Engineer: The target is a methyltransferase FkbM domain-containing protein from the Terrabacteria group: MRGTYIGRDRMLIDLVYGGMLVVPADDYSLMPALTTWGAIEPPLTKFFASSVKPGHTIVDIGANVGYFTVLAAKLIGTEGRIIAFEANPTTCELLKDNLSLNWLTDHDITVRTEAAYSENTSVKFYASAKFVGDSSIQERPTHAHRLDDVTTIEVPAVKLDDALKDVPVIDLLKIDIEGGEYHAFTGMMQLIREDRIRRIVFEWNAIMLGADTERFAAVLRTIRDECGGTFHALNQEGQPSPISIDELEKIPFYPFAVIEL

The starting nanobody, numbered sequentially along its chain, is: QVQLQESGGGLVQAGGSLRLSCAASERISSLRLMGWYRQAPGKEREFVATIRSKGYISYADSVKGRFTISRDNAKNTVYLQMNSLKPEDTAVYYCAAVQRYDGRTYWYWGQGTQVTVSS

In silico complex, binder last:
């Protein structure tokens, strides 16, 4: 047991990689795994541990409560840089609290509150009350979670091409935004074409992508054909092995795909 | 240090063509990427075209179908063929190169060459 209730609807988690994380006690998406194992998404956690090095620049799109943000910060040290994006204002405040909780004040960490999108605008955002990890710019199917309350809010949205224009190299960009990936990728294609991003970790979720699925696959093919990107799937040990875009399109959901650039 | 020297800029009428050249002080086949950027007065520098060491080529949407990037490894030179030029193509054009080693990325820039497209 790695969780302690600390009052005010908050659980304090003892993380498997060291440090601590505060999560909402009534969160059904992250809290059960964190209180049991001190970890989420073991293949991705292992991939970070093996791939993220001191001095790296990391971008965390959909940082949530900061599990991977804190992990990345510990791996890169004070000479590295993190830029984290979390569009849900309530979750973003918790993200900032978790950075402070882990003694990261001498690290170069920037927190942005915009959604990653295909243009600089305002977008509708579906915020989950009981499944914090499920918030998205995509509306969930009607029967996804019977116990959830979903709130619609307007959030600012930016192109990553503009938001990250002054970042010369991104060693790893993680993007997990529950079906918003087509828009986020479209908004960062100039960074990719300019060889500014070395690796991208993303989720393939055809259900949440919905009508954007074919367009997202076309963006992935552009990355392959114009930029020489290669595609990999993470196994249970966080080890990449090749996968084609055609193979990926045949799968309704794959949580940990990697682009090598 | 990689040194880059642009040439081929000038004044041209709309619908015309120019070819820019960028000579590099190092073998261009060993550079990870070379490319062209441009900056119009009062605007930020913007991407135009790149060619990677493995031959992958990217263009900005605004120039696709009109501009062609190519290279000549024997002459250590990258070219930008600019056809069907428009007044909005008027800018200083910069050659850029990227080199990676020791886990670090190094960007190098030329001094620029002026392209002016009259209507």
């Amino acid at each position: 047991m790695r969780g302690t209730y600390i009052g005010r609807d908050r659980m304090l988690i003892d993380l498997v990689y060291g440090g601590m994380l505060v999560v909402p006690a009534d969160d059904y998406s992250l809290m059960p795994a964190l209180t049991t194992w001190g970890a989420i998404e073991p293949p991705l956690t292992k991939f970070f541990a093996s791939s993220v090095k001191p001095g790296h620049t990391i971008v965390d799109i959909g940082a949530n409560v900061g599990y991977f943000t804190v992990l990345a910060a510990k791996l890169i040290g004070t000479e590295g840089r993190i830029i984290a994006f979390e569009a849900n204002p309530t979750t973003c405040e918790l993200l900032k609290d978790n950075l402070s909780l882990n003694w990261l004040t001498d690290h170069d960490i920037t927190v942005r509150t915009e959604a990653a999108y295909s243009e600089n605008t305002s977008v509708k955002f579906y915020a989950s009350a009981k499944f914090v990890g499920d918030s998205s710019i995509q509306e969930r199917p009607t029967h996804a979670h019977r116990l959830d309350d979903v709130t619609t809010i307007e959030v600012p949205a930016v192109k990553l091409d503009d938001a990250l224009k002054d970042v010369p190299v991104i060693d790893l960009l993680k993007i997990d935004i529950e079906g918003g990936e087509y828009h986020a990728f479209t908004g960062m294609m100039q960074l990719i074409r300019e060889d500014r991003i070395r690796r991208i970790v993303f989720e393939w979720n055809a259900i949440m992508l919905g009508a954007d699925t074919e367009r997202f696959a076309a963006v992935l093919r552009t990355i392959r054909d114009e930029c020489g990107g290669t595609f990999h799937a993470l196994n249970q040990e966080g080890q990449p092995s090749p996968i084609s875009i055609d193979e990926l399109e045949k799968i309704p959901f794959y949580p940990f795909a990697v682009i090598e650039l | 240090q990689v040194q880059l020297q642009e040439s081929g800029g000038g004044l041209v009428q709309a619908g015309g063509s120019l070819r820019l050249s960028c000579a590099a002080s190092e073998r261009i086949s060993s550079l990870r990427l070379m490319g062209w950027y441009r900056q119009a007065p009062g605007k930020e520098r913007e991407f135009v075209a790149t060619i990677r060491s493995k031959g992958y080529i990217s263009y900005a949407d605004s120039v696709k179908g009109r501009f062609t990037i190519s290279r000549d490894n024997a002459k250590n030179t990258v070219y930008l063929q600019m056809n069907s030029l428009k007044p909005e193509d008027t800018a200083v054009y910069y050659c850029a190169a990227v080199q990676r080693y020791d886990g670090r990325t190094y960007w190098y820039w030329g001094q620029g060459t002026q392209v002016t497209v009259s209507s």

Analyst: Every structure and binding effect we discuss is computed, not measured.

Engineer: The first round puts glutamine in place of Ile57, a CDR2 residue that only grazes the target's Glu226. Does that undermine what the starting design does well?

Analyst: No, it is predicted to keep pace. Glutamine also just brushes Glu226, so the position seems peripheral. The starting design remains the incumbent.

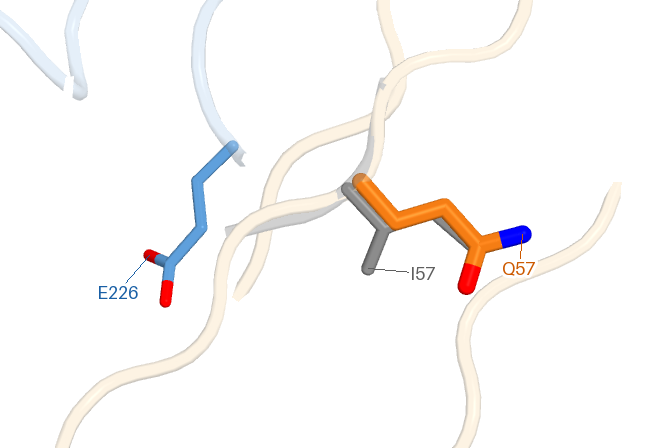
Glutamine (orange) in place of Ile57 (gray), with the target's Glu226 in blue. Only one of the repeated predictions is pictured each time, with dashes for its possible hydrogen bonds; the text counts only contacts that most of the models share.

Engineer: Next is tyrosine in place of Arg104 in CDR3, where arginine has no settled contact. Does that make a weaker binder?

Analyst: It is predicted to be far stronger, and becomes the incumbent. Tyr104 lies against the target's Lys53 and His56 and hydrogen-bonds to the backbone of Pro54. A neutral ring probably suits this lysine-bearing loop better than another positive charge. Contacts shift elsewhere too, with the binder's Leu33 now meeting the target's Asp195.

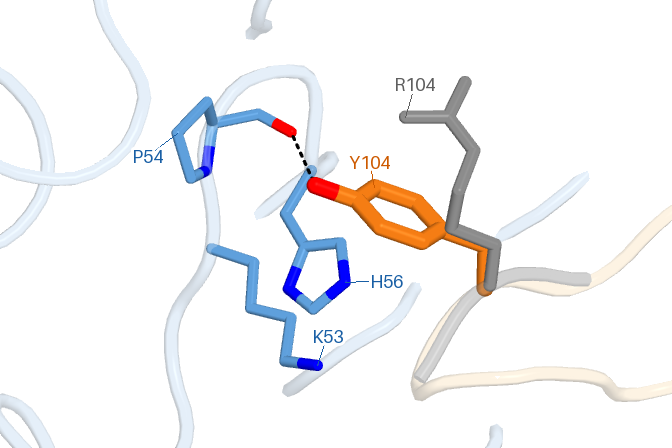
Tyrosine in place of Arg104 by the target's Lys53, Pro54 and His56, with the old binder overlaid on the new pose.

Engineer: Now phenylalanine in place of Tyr56, whose ring in CDR2 rests along the target from Asp225 to Gly228. Is binding tighter or looser?

Analyst: Neither; it is modelled to bind about as well. Phenylalanine covers the same stretch, suggesting the hydroxyl adds little. The incumbent keeps tyrosine.

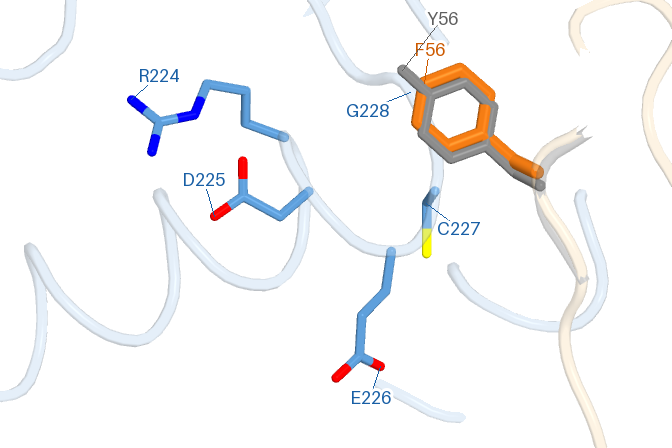
Phenylalanine in place of Tyr56, with the target's Arg224 through Gly228.

Engineer: Ser58 in CDR2 sits against the target's Arg193. Is asparagine in place of Ser58 harmful or helpful?

Analyst: Helpful, by the predictions, and it is carried forward. Asparagine stays against Arg193 and adds hydrogen bonds to it and to the target's Glu226 backbone. The longer amide seems to bridge two helices, though its value may depend on making both bonds.

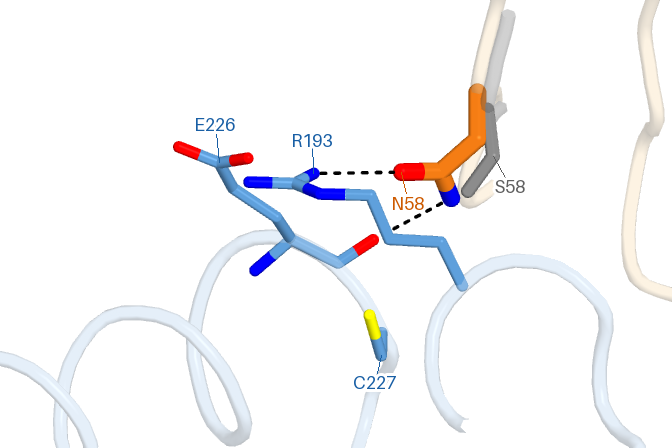
Asparagine in place of Ser58, with the target's Arg193, Glu226 and Cys227.

Engineer: Arg52 in CDR2 forms a salt bridge with the target's Asp195, touches Cys227 and hydrogen-bonds to the backbones of Ile192 and Arg193. Where does glutamate in place of Arg52 land relative to the incumbent?

Analyst: Far below it in the predictions, so arginine stays. No reliable pose emerges, leaving the new contacts unknown. Glutamate cannot donate those hydrogen bonds, and Asp195 probably repels it.

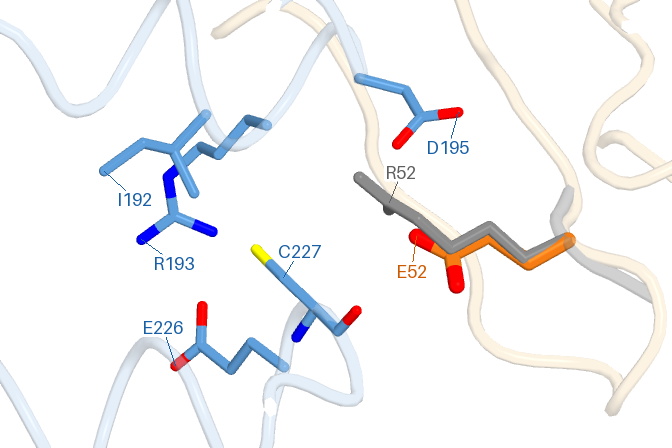
Glutamate in place of Arg52, overlaid on the earlier pose, with the target's Ile192, Arg193, Asp195 and Cys227.

Engineer: This round pairs isoleucine in place of Thr50 in CDR2 with glutamate in place of Asp102 in CDR3. The old residues skim the target's Arg193 and Lys53, respectively. What's that likely to do to binding?

Analyst: It is expected to enhance it, and both mutations join the incumbent. Ile50 nestles against the target's Glu194, and Glu102 makes a backbone hydrogen bond to Lys53. Meanwhile the binder's Asn58 loses its hydrogen bond to Arg193, and its Arg32 sits less snugly against the target's Asp195. Either new contact could explain the gain, so neither mutation gets sole credit.

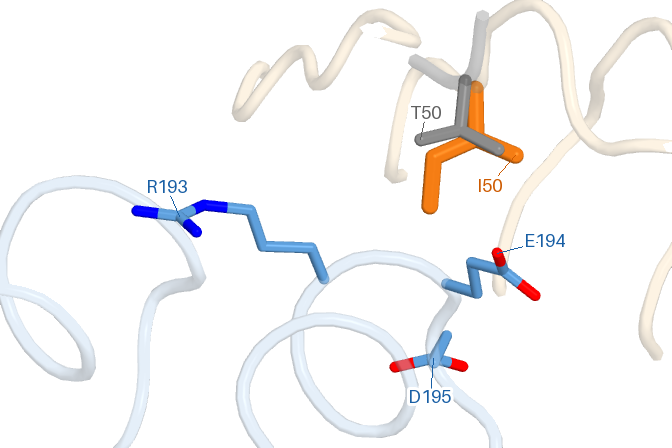
Isoleucine in place of Thr50, with the target's Arg193, Glu194 and Asp195.

Engineer: Then come serine in place of Asn58 and arginine in place of Tyr104. Asparagine touches the target's Arg193 and Glu226, and tyrosine its Lys53, Pro54 and His56. Does the pair undermine the incumbent?

Analyst: Yes, severely in the predictions, and it is dropped. Serine still touches Arg193 but lacks the bond to Glu226, while arginine finds no lasting partner. Given tyrosine's large earlier gain, its loss is the likelier cause, though this round alone cannot separate the two.

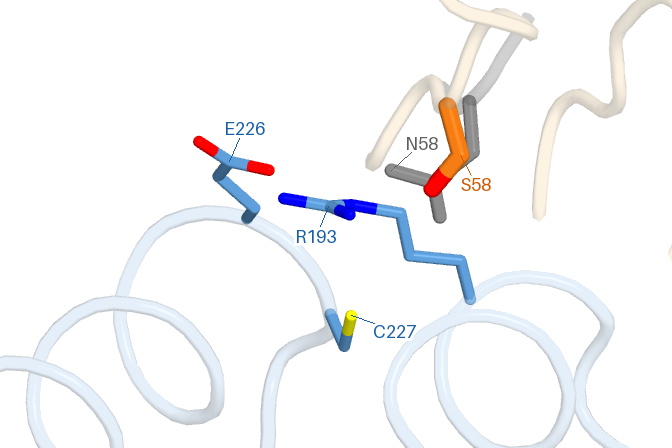
Serine in place of Asn58, with the target's Arg193, Glu226 and Cys227.

Engineer: What about proline in place of Ile50, which leans on the target's Glu194? Is that a weaker binder?

Analyst: Yes, it is predicted to be much weaker, so isoleucine stays. Proline loses Glu194 and hardly reaches the target's Arg193. It may also distort the strand leading into CDR2, so the drop need not reflect lost packing alone.

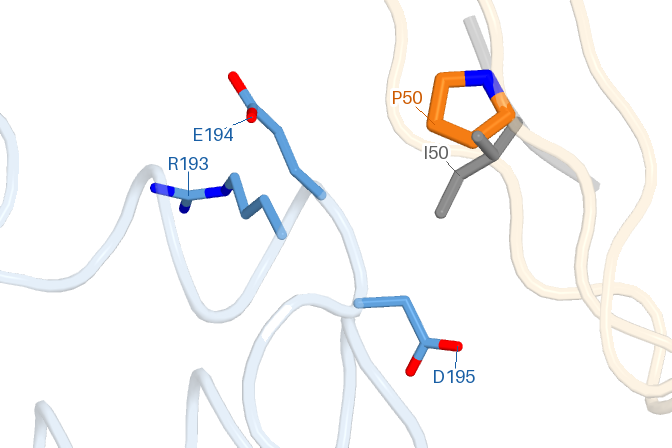
Proline in place of Ile50, with the target's Arg193, Glu194 and Asp195.

Engineer: In CDR1, Arg32 makes a salt bridge with the target's Asp195 and a hydrogen bond to its Leu261 backbone. With histidine in place of Arg32, is binding tighter or looser?

Analyst: Neither; computed binding is about the same. Histidine trades both contacts for a hydrogen bond to Asp195, so a polar partner may be enough here. The incumbent stands.

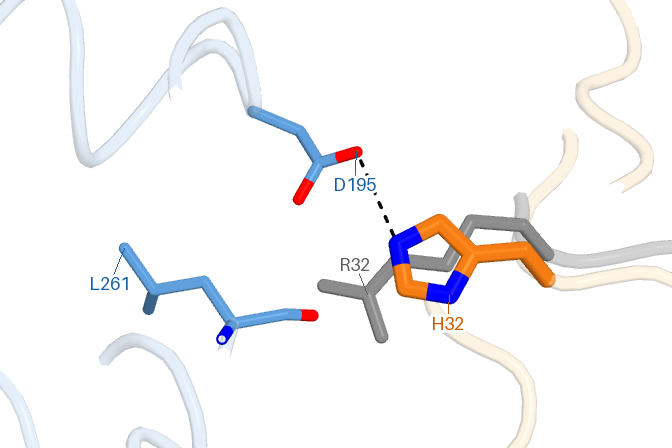
Histidine in place of Arg32, with the target's Asp195 and Leu261.

Engineer: Its neighbor Leu33 rests against that same aspartate. Is arginine in place of Leu33 harmful or helpful?

Analyst: Neither, according to the predictions, and leucine stays. Arginine keeps the packing and adds a salt bridge to Asp195. That aspartate already pairs with the binder's Arg32, Arg52 and Arg100, so another positive charge may have little to add.

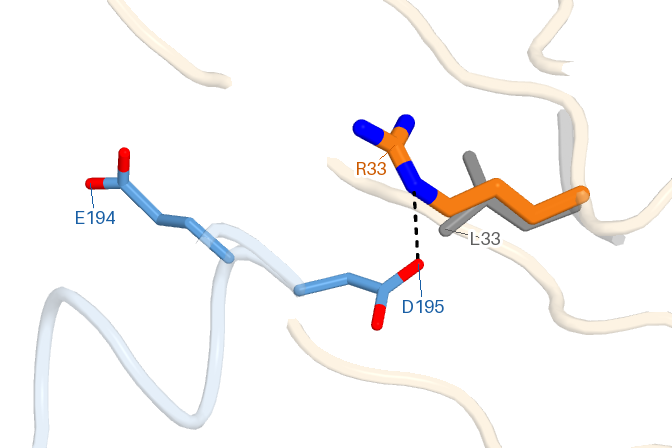
Arginine in place of Leu33, with the target's Glu194 and Asp195.

Engineer: Gly103 in CDR3 hydrogen-bonds through its backbone to the target's His56 and Arg198. Where does tyrosine in place of Gly103 land?

Analyst: On par with the incumbent, as computed, so it is not adopted. The ring meets the target's Lys53 and the bond to His56 survives, while Arg198 now bonds to the backbones of the binder's Tyr101 and Glu102. The loop seems to redistribute its contacts without a net gain.

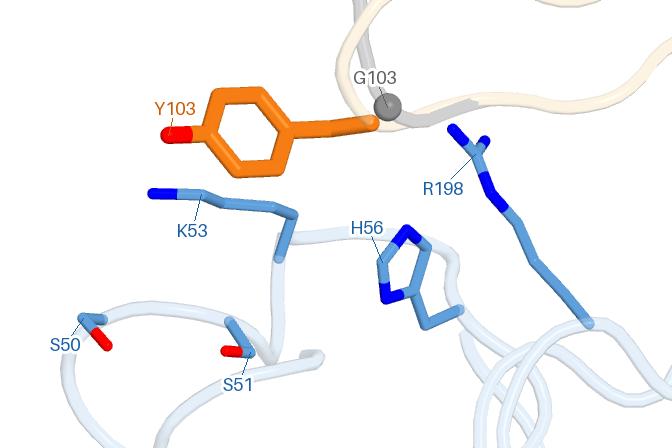
Tyrosine in place of Gly103, with the target's Lys53, His56 and Arg198.

Engineer: Now serine in place of Asn58 by itself, where asparagine touches the target's Arg193 and bonds to its Glu226 backbone. What's that likely to do to binding?

Analyst: Next to nothing, by the predictions, and the incumbent keeps asparagine. Serine sits against Arg193 and hydrogen-bonds to its backbone. Asparagine's earlier edge may have faded when its own bond to Arg193 went. This also points to losing Tyr104 as the main cost of the double reversal.

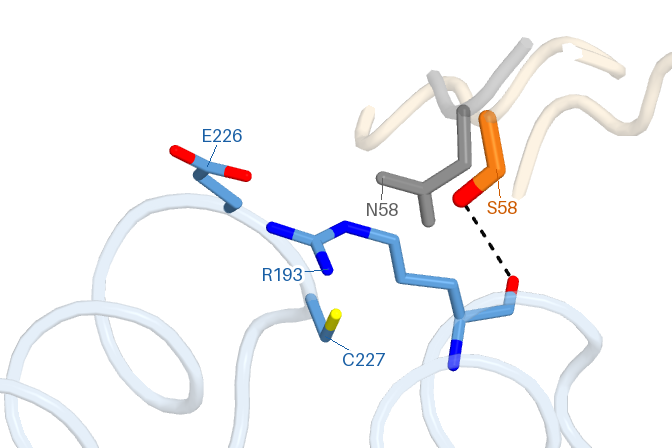
Serine in place of Asn58 as a single mutation, with the target's Arg193, Glu226 and Cys227.

Engineer: Take aspartate in place of Glu102 with proline in place of Tyr104. Glutamate's backbone bonds to the target's Lys53, and tyrosine covers its Lys53, Pro54 and His56. Does that undermine the incumbent?

Analyst: Yes, predicted binding falls sharply, and neither is kept. Asp102's backbone bonds to His56 instead, and proline touches only the target's Gly55. Farther off, the binder's Tyr56 loses the target's Asp225 and Glu226, and the binder's Arg100 loses its salt bridge. Losing the ring and stiffening the loop may shift the whole pose, though aspartate could contribute.

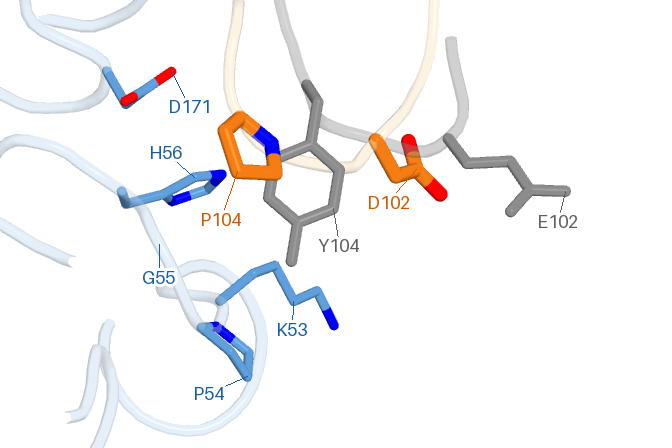
Proline in place of Tyr104 and aspartate in place of Glu102, with the target's Lys53 through His56 and Asp171.

Engineer: Consider leucine in place of Tyr56 with isoleucine in place of Tyr104. One ring lies along the target's Asp225 to Gly228, the other on its Lys53 loop. Is that a weaker binder?

Analyst: Yes, it is predicted to be far weaker, and the incumbent holds. There is no trustworthy pose to read contacts from. Branched side chains may not replace flat rings on these surfaces, but the loss cannot be assigned to either mutation alone.

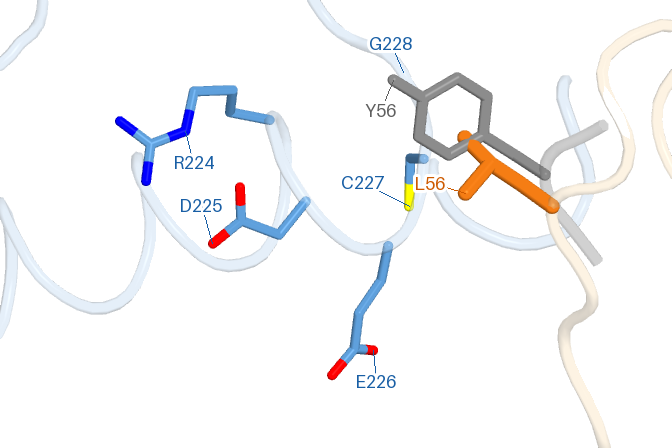
Leucine in place of Tyr56, with the target's Arg224 through Gly228.

Engineer: Which design comes out best overall?

Analyst: The one carrying Ile50, Asn58, Glu102 and Tyr104. It is predicted to bind far better than the start, with a confidently modelled interface: QVQLQESGGGLVQAGGSLRLSCAASERISSLRLMGWYRQAPGKEREFVAIIRSKGYINYADSVKGRFTISRDNAKNTVYLQMNSLKPEDTAVYYCAAVQRYEGYTYWYWGQGTQVTVSS

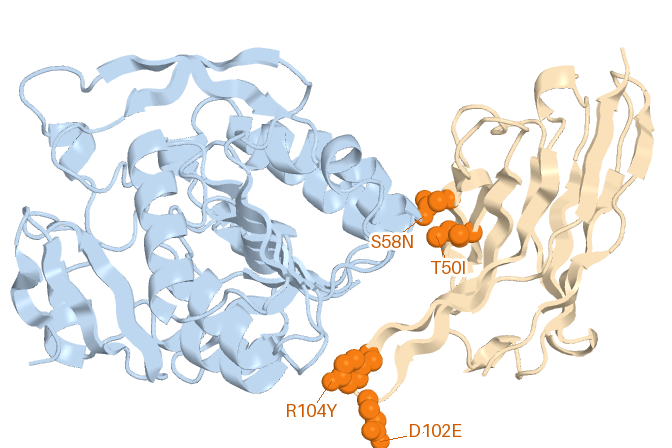
The final complex, with the target pale blue, the binder pale orange and the changed side chains as orange spheres.

Engineer: So what does this target want from a binder?

Analyst: The predictions favor tyrosine at binder position 104, against the target's Lys53, Pro54 and His56, and arginine at 52, pairing with the target's Asp195 and nearby backbone. At binder position 56, either tyrosine or phenylalanine serves to cover the target's Asp225 to Gly228. The binder's Ile50 and Glu102 are favored as a pair, and with them present, either asparagine or serine suits 58. Its positions 32, 33, 57 and 103 tolerate the alternatives tried, without gain.

The predictions argue against a negative charge at 52, proline at 50, and combinations that strip the ring from 104. Extra contacts alone, such as one more salt bridge to Asp195, need not improve predicted binding.